# Antibody substitutions against a cyanobacterial nucleotidyl transferase domain protein

The target is a polymerase nucleotidyl transferase domain-containing protein from Cyanobacteriota.

Target sequence: MMKNINEIRQVLSLQKQSLCENYQITEIGIFGSYARGEETEASDIDILVDYETAPTFIMLVELRDYLSQLFGLKVDIVTKNGLKPRIRDRVLSEAIYI

Starting antibody Fv, with its heavy chain (HC) and light chain (LC) each numbered sequentially: VH: QITLKESGPTLVKPTQTLTLTCTFSGFSLSSPNVAVSWIRQPPGKALEWLASIVYNDRKRNNPSLKSRLTVTKDTSKNQVVLTMTNMDPVDTATYYCARMDTVSKDDPDSGIWGQGTLVTVSS VL: DIQMTQSPSSLSTSVGDRVTITCRASQDISDWLAWYQQKPGKAPKLLIYAADTLHSGVASRFSGSGSGTDFTFTISSLQPEDVATYFCQQEYSKSSTFGQGTKLEIK

Folding the sequences together gives this model.
């Protein structure tokens, strides 16, 4: 069965503290097709993160790989500071925070 | 001012183990936004990433070389050490250490490399 | 591994000309792409990260654009000191990879 937004939220909620501590992030959200209810079997899971002190590329790659393995789906990680100006307001307004 | 410097042997025989030390100043690997990477460049060829290490001993090794690479750190000495086993003439390259692993747009210290050290692997 | 293909391999042009170099990734890498300049006998110097963000202290004639698989690096008006080899690098995967480089010369 294809994962839905509620299954993703539940898994992230259970691990939120561990993820924030291990990957140096302060906030985790879901955006994109899963947040809009428009996902297909081919859809990536789009994860928005924020931080107080920026994580390294290594930490973000590890987080993405961990979440991809955990969900069995392709995960993309975007930081709030990494949002391009054109899409920033839309992404921030649609994000579902854990 | 950020500096990094590679040190170690410049000539190694085939099958020997290469050990290179990166000594850096102007930053600490205990800082959570800092990573140190090892990259090499064979003469006239593309750069090849080898390994990276961060403050909490998280590491990434190039999977094509994974069994040959070890990266460790000594935070009190501001050093990172690369060990590469079973050297071969194709491993002849300039070896660099660099601070290059941050996603922050406001980190002017990312992208600072050492001057490199040429390691020749020859009988 | 994600392969990075640069084009062209070399380029010879005149001072003041606009220079365009491209990199193509073998898969979607979002905007996790950097551009480097390397002069002979020197270490690479970071110019652009996150595809389009100028690194601190880098001249404004350098720019980058793109997302996904197709990326472009531009020098708006070539200066004599810009003679170098230019590389792209993806940092999207755990096995970071570089393009093969573009050697830039002045006619």
């Amino acid at each position: 069965m294809m994962k839905n937004i509620n299954e993703i939220r539940q898994v992230l909620s259970l691990q939120k503290q561990s993820l924030c501590e291990n990957y140096q992030i302060t906030e985790i959200g879901i955006f994109g097709s899963y947040a809009r209810g428009e996902e297909t079997e081919a859809s990536d899971i789009d994860i928005l993160v924020d931080y107080e002190t920026a994580p390294t590329f290594i930490m973000l790659v590890e987080l993405r790989d961990y979440l991809s393995q955990l969900f069995g789906l392709k995960v993309d990680i975007v930081t709030k500071n990494g949002l391009k100006p054109r899409i920033r307001d839309r992404v921030l307004s649609e994000a579902i925070y854990i | 001012q950020i500096t990094l410097k590679e040190s170690g042997p410049t000539l190694v025989k085939p099958t020997q183990t290469l050990t290179l030390t990166c000594t850096f100043s102007g930053f600490s690997l205990s800082s959570p936004n800092v990573a140190v990477s090892w990259i090499r460049q064979p003469p006239g060829k593309a750069l090849e990433w080898l390994a990276s290490i961060v403050y909490n001993d998280r590491k990434r090794n190039n999977p094509s070389l994974k069994s040959r690479l070890t990266v460790t750190k000594d935070t009190s000495k501001n050093q990172v050490v690369l060990t590469m086993t079973n050297m071969d003439p194709v491993d002849t390259a300039t070896y660099y250490c660099a601070r290059m692993d941050t996603v922050s747009k406001d980190d002017p210290d990312s992208g600072i490399w050492g001057q490199g050290t040429l390691v020749t692997v020859s009988s | 591994d994600i392969q990075m293909t640069q084009s062209p391999s070399s380029l010879s042009t005149s001072v003041g000309d606009r220079v365009t170099i491209t990199c193509r990734a073998s898969q979607d890498i979002s905007d996790w792409l950097a551009w480097y300049q390397q002069k002979p006998g020197k270490a690479p110097k970071l110019l652009i990260y996150a595809a389009d963000t100028l690194h601190s202290g880098v001249a404004s004639r350098f720019s980058g654009s793109g997302s996904g698989t197709d990326f472009t690096f531009t020098i708006s008006s070539l200066q004599p000191e810009d003679v170098a080899t230019y590389f792209c690098q993806q940092e999207y995967s755990k096995s970071s990879t570089f393009g093969q480089g573009t050697k830039l010369e002045i006619k």

All structures and changes in binding here come from prediction, not measurement.

## HC Asn33Phe, HC Arg60Asn and LC Asp31Tyr

Placed together in the starting design, HC Asn33Phe, HC Arg60Asn and LC Asp31Tyr shift predicted binding very unfavorably. Originally, HC Asn33 touches target Thr53, HC Arg60 lies against target Ile58, and LC Asp31 forms a salt bridge with target Lys84. The variant cannot be placed reliably on the target. Tyrosine lacks the charge for that bridge, but any of the substitutions could be responsible.

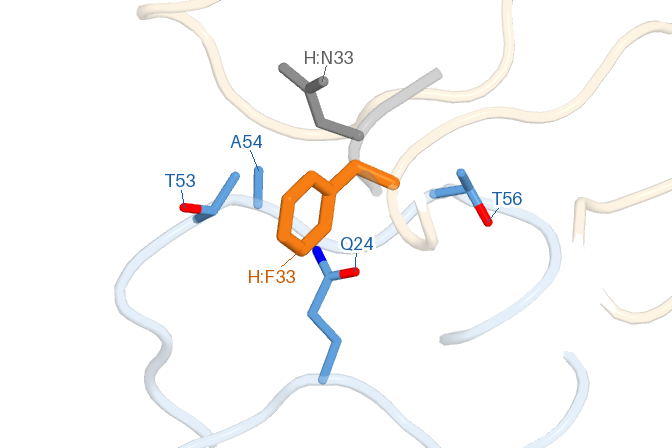
HC Asn33Phe, with the old side chain gray, the new one orange, and target Gln24, Thr53, Ala54 and Thr56 blue. Each close-up shows one of several predicted models, with close polar atoms joined by dashes; the text goes by what most predictions agree on, which may be fewer bonds.

## LC Asp52Trp

The LC Asp52Trp substitution compromises predicted affinity. The aspartate, in CDR-L2, also pairs with target Lys84. The variant's binding geometry is uncertain, but trading a complementary charge for a bulky neutral ring plausibly explains the loss.

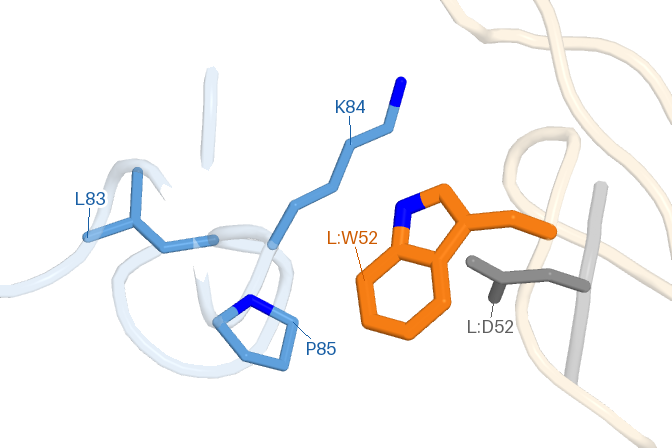
LC Asp52Trp beside target Leu83, Lys84 and Pro85.

## HC Thr102Leu

For HC Thr102Leu, the computed result is a loss of binding relative to the starting design. The threonine, in CDR-H3, only grazes the target from Ala54 to Phe57. No dependable model shows the leucine's contacts, though this spot may prefer a polar side chain.

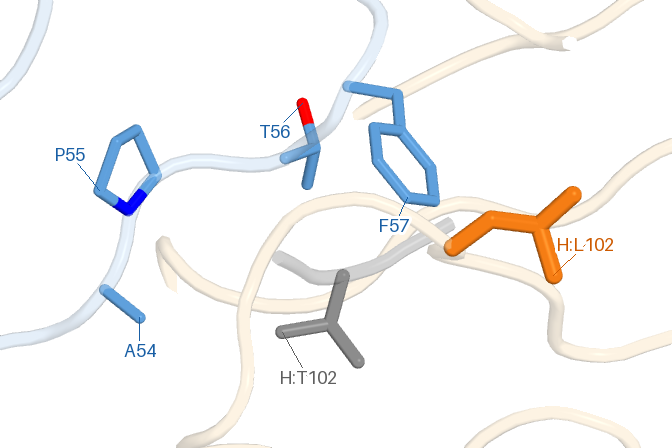
HC Thr102Leu overlaid on the earlier design's pose, with target Ala54 through Phe57.

## HC Asp101Ile

Predicted binding with HC Asp101Ile improves greatly. The aspartate, in CDR-H3, rests against target Phe57. Isoleucine keeps that contact and adds a hydrogen bond between their backbones. A hydrocarbon side chain probably suits the aromatic ring better than a carboxylate, which is costly to shield from water.

Elsewhere, HC Met100 gains contact with target Ile58, HC Val54 with target Met59, and HC Tyr55 with target Gln24. HC Val103 leaves target Leu60, and LC Ala50 loses its backbone hydrogen bond to target Lys84. This variant becomes the best design so far.

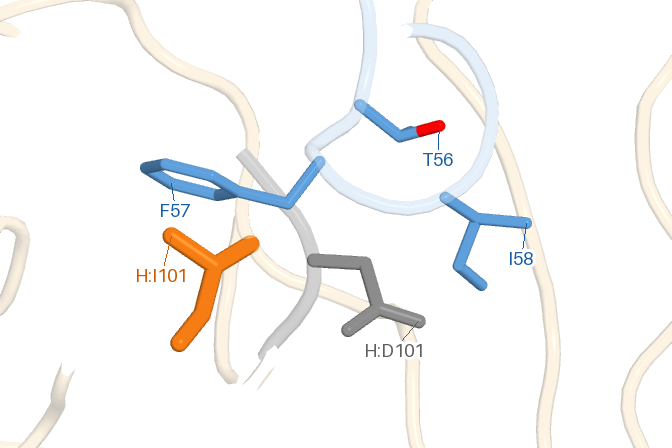
HC Asp101Ile beside target Thr56, Phe57 and Ile58.

## HC Thr102Val

For the HC Thr102Val variant, modelled affinity declines sharply. In the best design so far, the threonine sits against target Ala54, Pro55 and Thr56, and valine does the same. Their shapes are nearly identical, which suggests that the hydroxyl's polarity matters. The recently gained contacts with target Met59 and Gln24 also disappear.

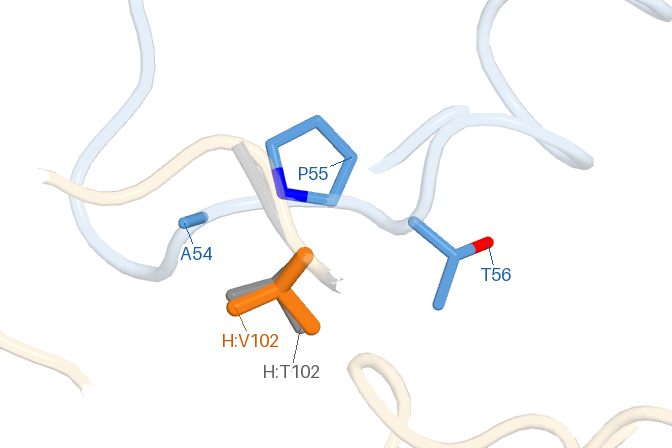
HC Thr102Val beside target Ala54, Pro55 and Thr56.

## HC Tyr55Asp, HC Met100Phe and LC Asp52Pro

Introducing HC Tyr55Asp, HC Met100Phe and LC Asp52Pro gives a strongly unfavorable shift in predicted binding. Beforehand, HC Tyr55 touches target Gln24 and Met59, HC Met100 meets target Ile58, and LC Asp52 pairs with target Lys84. The new arrangement is unresolved. Proline removes a charge and restricts the backbone, but its effect cannot be separated from the others.

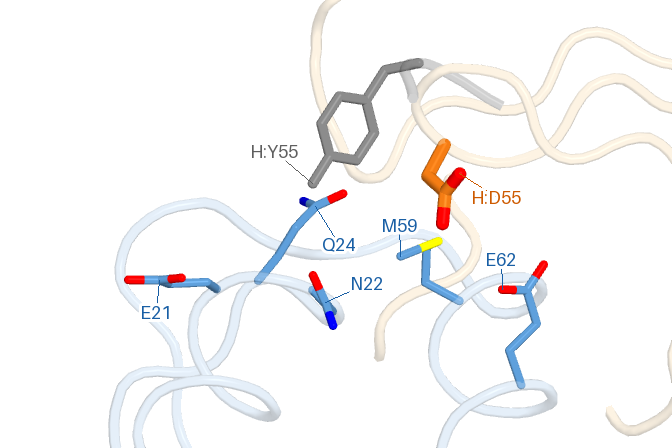
HC Tyr55Asp overlaid on the earlier design's pose, with target residues including Gln24, Met59 and Glu62.

## LC Ser93Trp

The LC Ser93Trp substitution severely compromises computed affinity. The serine, in CDR-L3, brushes target Val61 and Arg64. Tryptophan also reaches toward target Lys74 but makes no firm contact, while HC Val54 loses touch with target Met59. These small differences do not explain so large a loss.

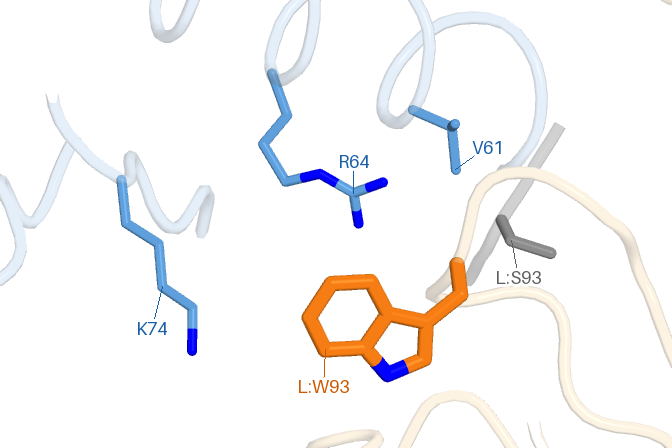
LC Ser93Trp near target Val61, Arg64 and Lys74.

## LC Asp31Glu

When binding is computed for LC Asp31Glu, the result is a loss relative to the best design so far. Glutamate at this CDR-L1 position still touches target Lys84, but the aspartate's salt bridge is gone. Since the charge is unchanged, the extra methylene probably puts the carboxylate out of position.

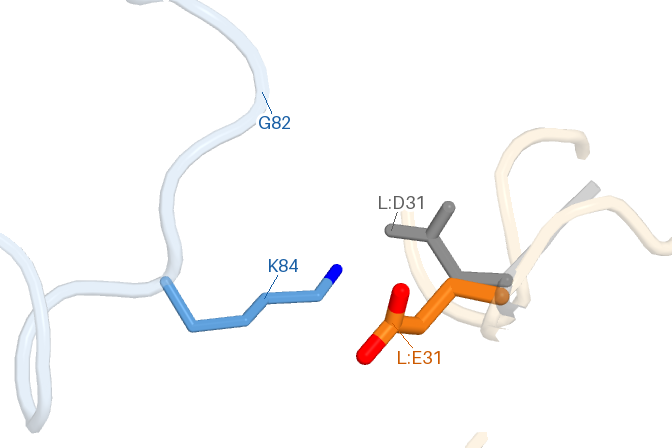
LC Asp31Glu beside target Gly82 and Lys84.

## HC Arg60Tyr

Modelled binding with HC Arg60Tyr improves. In the best design so far, this CDR-H2 arginine forms a salt bridge with target Glu62. Tyrosine hydrogen-bonds to the same glutamate and also leans on target Ile58, so a ring tipped with a hydroxyl seems to suit this partly oily, partly charged helix.

LC Lys94 now pairs with target Glu62 and touches target Ile58, and LC Tyr49 reaches target Phe57, although HC Arg58 loses contact with target Tyr23. The substitution is carried forward.

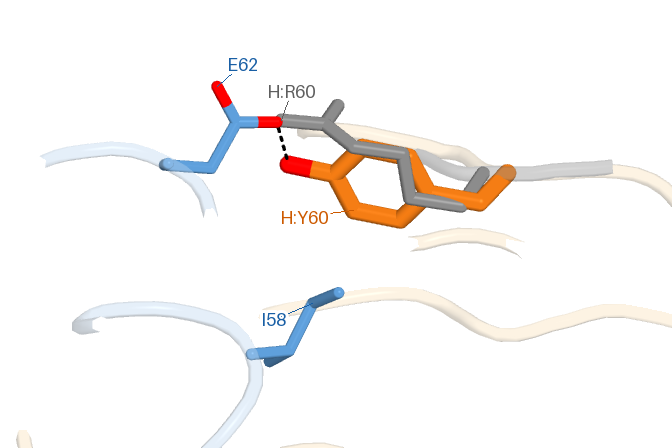
HC Arg60Tyr beside target Ile58 and Glu62.

## HC Ala35Gln, LC Asp31Trp and LC Trp32Val

For the variant combining HC Ala35Gln, LC Asp31Trp and LC Trp32Val, predicted affinity declines steeply. HC Gln35 hydrogen-bonds to target Thr56, which alanine only skims. However, LC Trp31 exchanges the salt bridge to target Lys84 for contact with target Phe57. LC Trp32 spans target Phe57, Leu60, Val61 and Ile77, whereas valine reaches only the phenylalanine.

HC Ile101 also loses its backbone hydrogen bond. Together, these losses probably outweigh the new contacts.

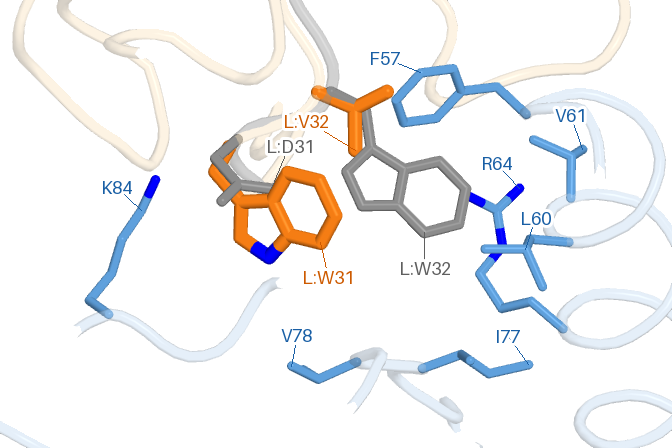
LC Trp32Val and LC Asp31Trp, with target residues including Phe57, Leu60, Val61, Ile77 and Lys84.

## HC Pro32Ala, HC Tyr55Ala and LC Glu91Leu

HC Pro32Ala, HC Tyr55Ala and LC Glu91Leu together shift predicted binding favorably. Both alanines give up contact: HC Ala32 retains only a faint touch on target Gln24, while HC Ala55 loses the tyrosine's hydrogen bond to that residue and scarcely reaches target Met59. In CDR-L3, LC Leu91 lies against target Phe57, as the glutamate does before it.

Elsewhere, HC Val54 gains contact with target Ile58, HC Thr102 leaves target Pro55, and LC Lys94 loses its bridge to target Glu62. Replacing another acid beside target Phe57 may drive the gain, but no variant isolates it. All three substitutions are carried forward.

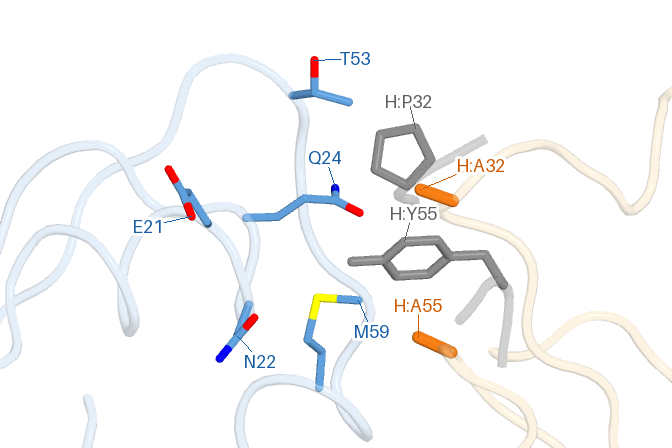
HC Tyr55Ala and HC Pro32Ala, with target residues including Gln24, Thr53 and Met59.

## LC Leu91Tyr

The LC Leu91Tyr substitution compromises expected affinity. Tyrosine still meets target Phe57, but the backbone hydrogen bonds from HC Ile101 to target Phe57 and from HC Val103 to target Pro55 are lost. LC Asp28 also comes close to the like-charged target Asp44. The larger ring may be nudging the target out of register with CDR-H3.

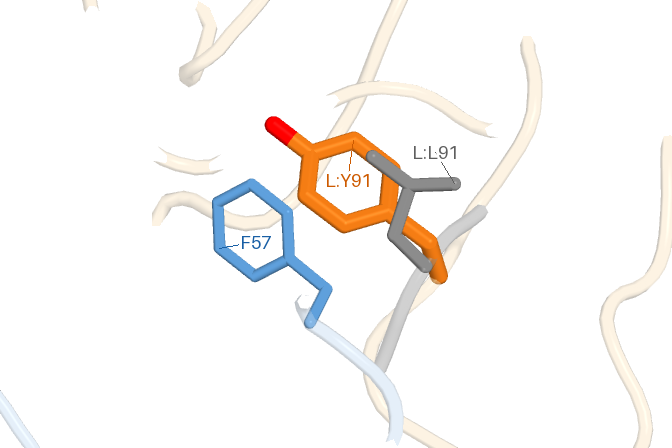
LC Leu91Tyr beside target Phe57.

## HC Val54Tyr, HC Thr102Phe and LC Leu91Phe

For HC Val54Tyr, HC Thr102Phe and LC Leu91Phe together, the computed result is a large loss of binding. HC Tyr54 keeps contact with target Ile58 and adds target Thr56. HC Phe102 moves from target Thr56 to target Phe57, which LC Phe91 also touches. HC Ile101 loses both its packing and its backbone hydrogen bond there, suggesting that the added rings crowd out a better interaction.

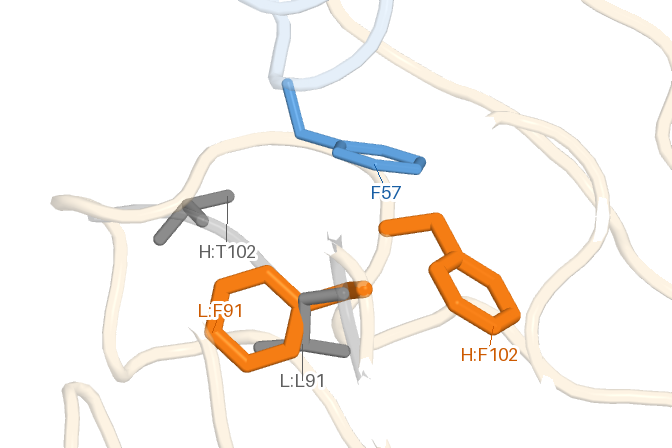
HC Thr102Phe and LC Leu91Phe around target Phe57, with the old binder overlaid on the new pose.

## HC Thr102Gln

Predicted binding with HC Thr102Gln holds. Glutamine keeps the threonine's contact with target Thr56, adds target Pro55 and hydrogen-bonds to the backbone of target Ala54. The additions bring no clear gain, but tolerance of glutamine, unlike valine or leucine, supports a preference for polarity here. The best design so far keeps threonine.

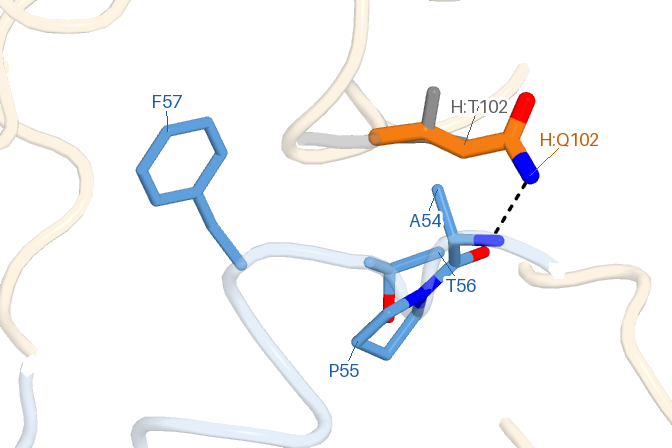
HC Thr102Gln beside target Ala54, Pro55, Thr56 and Phe57.

## LC Tyr92Asp

For the LC Tyr92Asp variant, modelled affinity stays about level. This CDR-L3 position hydrogen-bonds to target Arg64 through its backbone with either side chain. Aspartate replaces the tyrosine's packing against that arginine with a salt bridge, apparently an even trade. Tyrosine is retained.

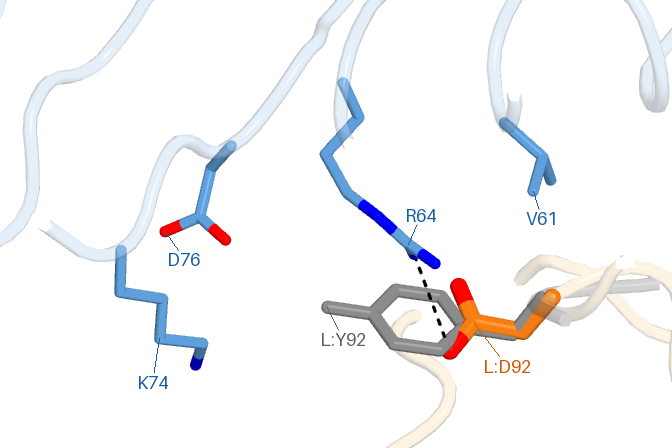
LC Tyr92Asp near target Val61, Arg64, Lys74 and Asp76.

## The final design

The best design overall carries HC Pro32Ala, HC Tyr55Ala, HC Arg60Tyr, HC Asp101Ile and LC Glu91Leu. It is predicted to bind far better than the starting design, and its interface is modelled with confidence.

Final sequence: VH: QITLKESGPTLVKPTQTLTLTCTFSGFSLSSANVAVSWIRQPPGKALEWLASIVANDRKYNNPSLKSRLTVTKDTSKNQVVLTMTNMDPVDTATYYCARMITVSKDDPDSGIWGQGTLVTVSS VL: DIQMTQSPSSLSTSVGDRVTITCRASQDISDWLAWYQQKPGKAPKLLIYAADTLHSGVASRFSGSGSGTDFTFTISSLQPEDVATYFCQQLYSKSSTFGQGTKLEIK

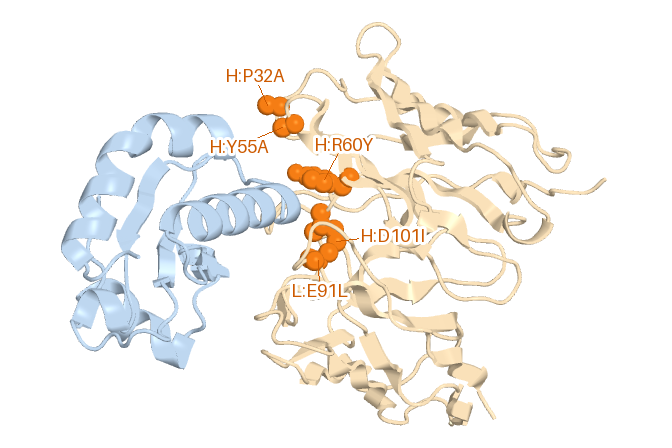
The final complex, with the target pale blue, the antibody pale orange, and side chains that differ from the start as orange spheres.

## What this target wants from a binder

The predictions favor a nonpolar cradle for target Phe57, built from HC Ile101, HC Val103, LC Trp32, LC Tyr49 and LC Leu91. Isoleucine is strongly preferred to aspartate at HC 101. Leucine is preferred to tyrosine at LC 91, though its advantage over glutamate is only inferred. The broad ring of LC Trp32 also covers target Leu60, Val61 and Ile77, while HC Val54 and HC Met100 cover target Ile58.

Around this core, the predictions favor well-placed polar groups: aspartates at LC 31 and LC 52 for target Lys84, tyrosine at HC 60 alongside HC Arg58 for target Glu62, and threonine or glutamine at HC 102. LC 92 accepts tyrosine or aspartate opposite target Arg64. Alanines at HC 32 and HC 55 are tolerated, at least together with LC Leu91.

They disfavor nonpolar residues at HC 102, tryptophan at LC 93, and the tested replacements of the aspartates facing target Lys84, even glutamate at LC 31. They also disfavor added bulk near target Phe57 that comes at the cost of the backbone hydrogen bonds between CDR-H3 and the target.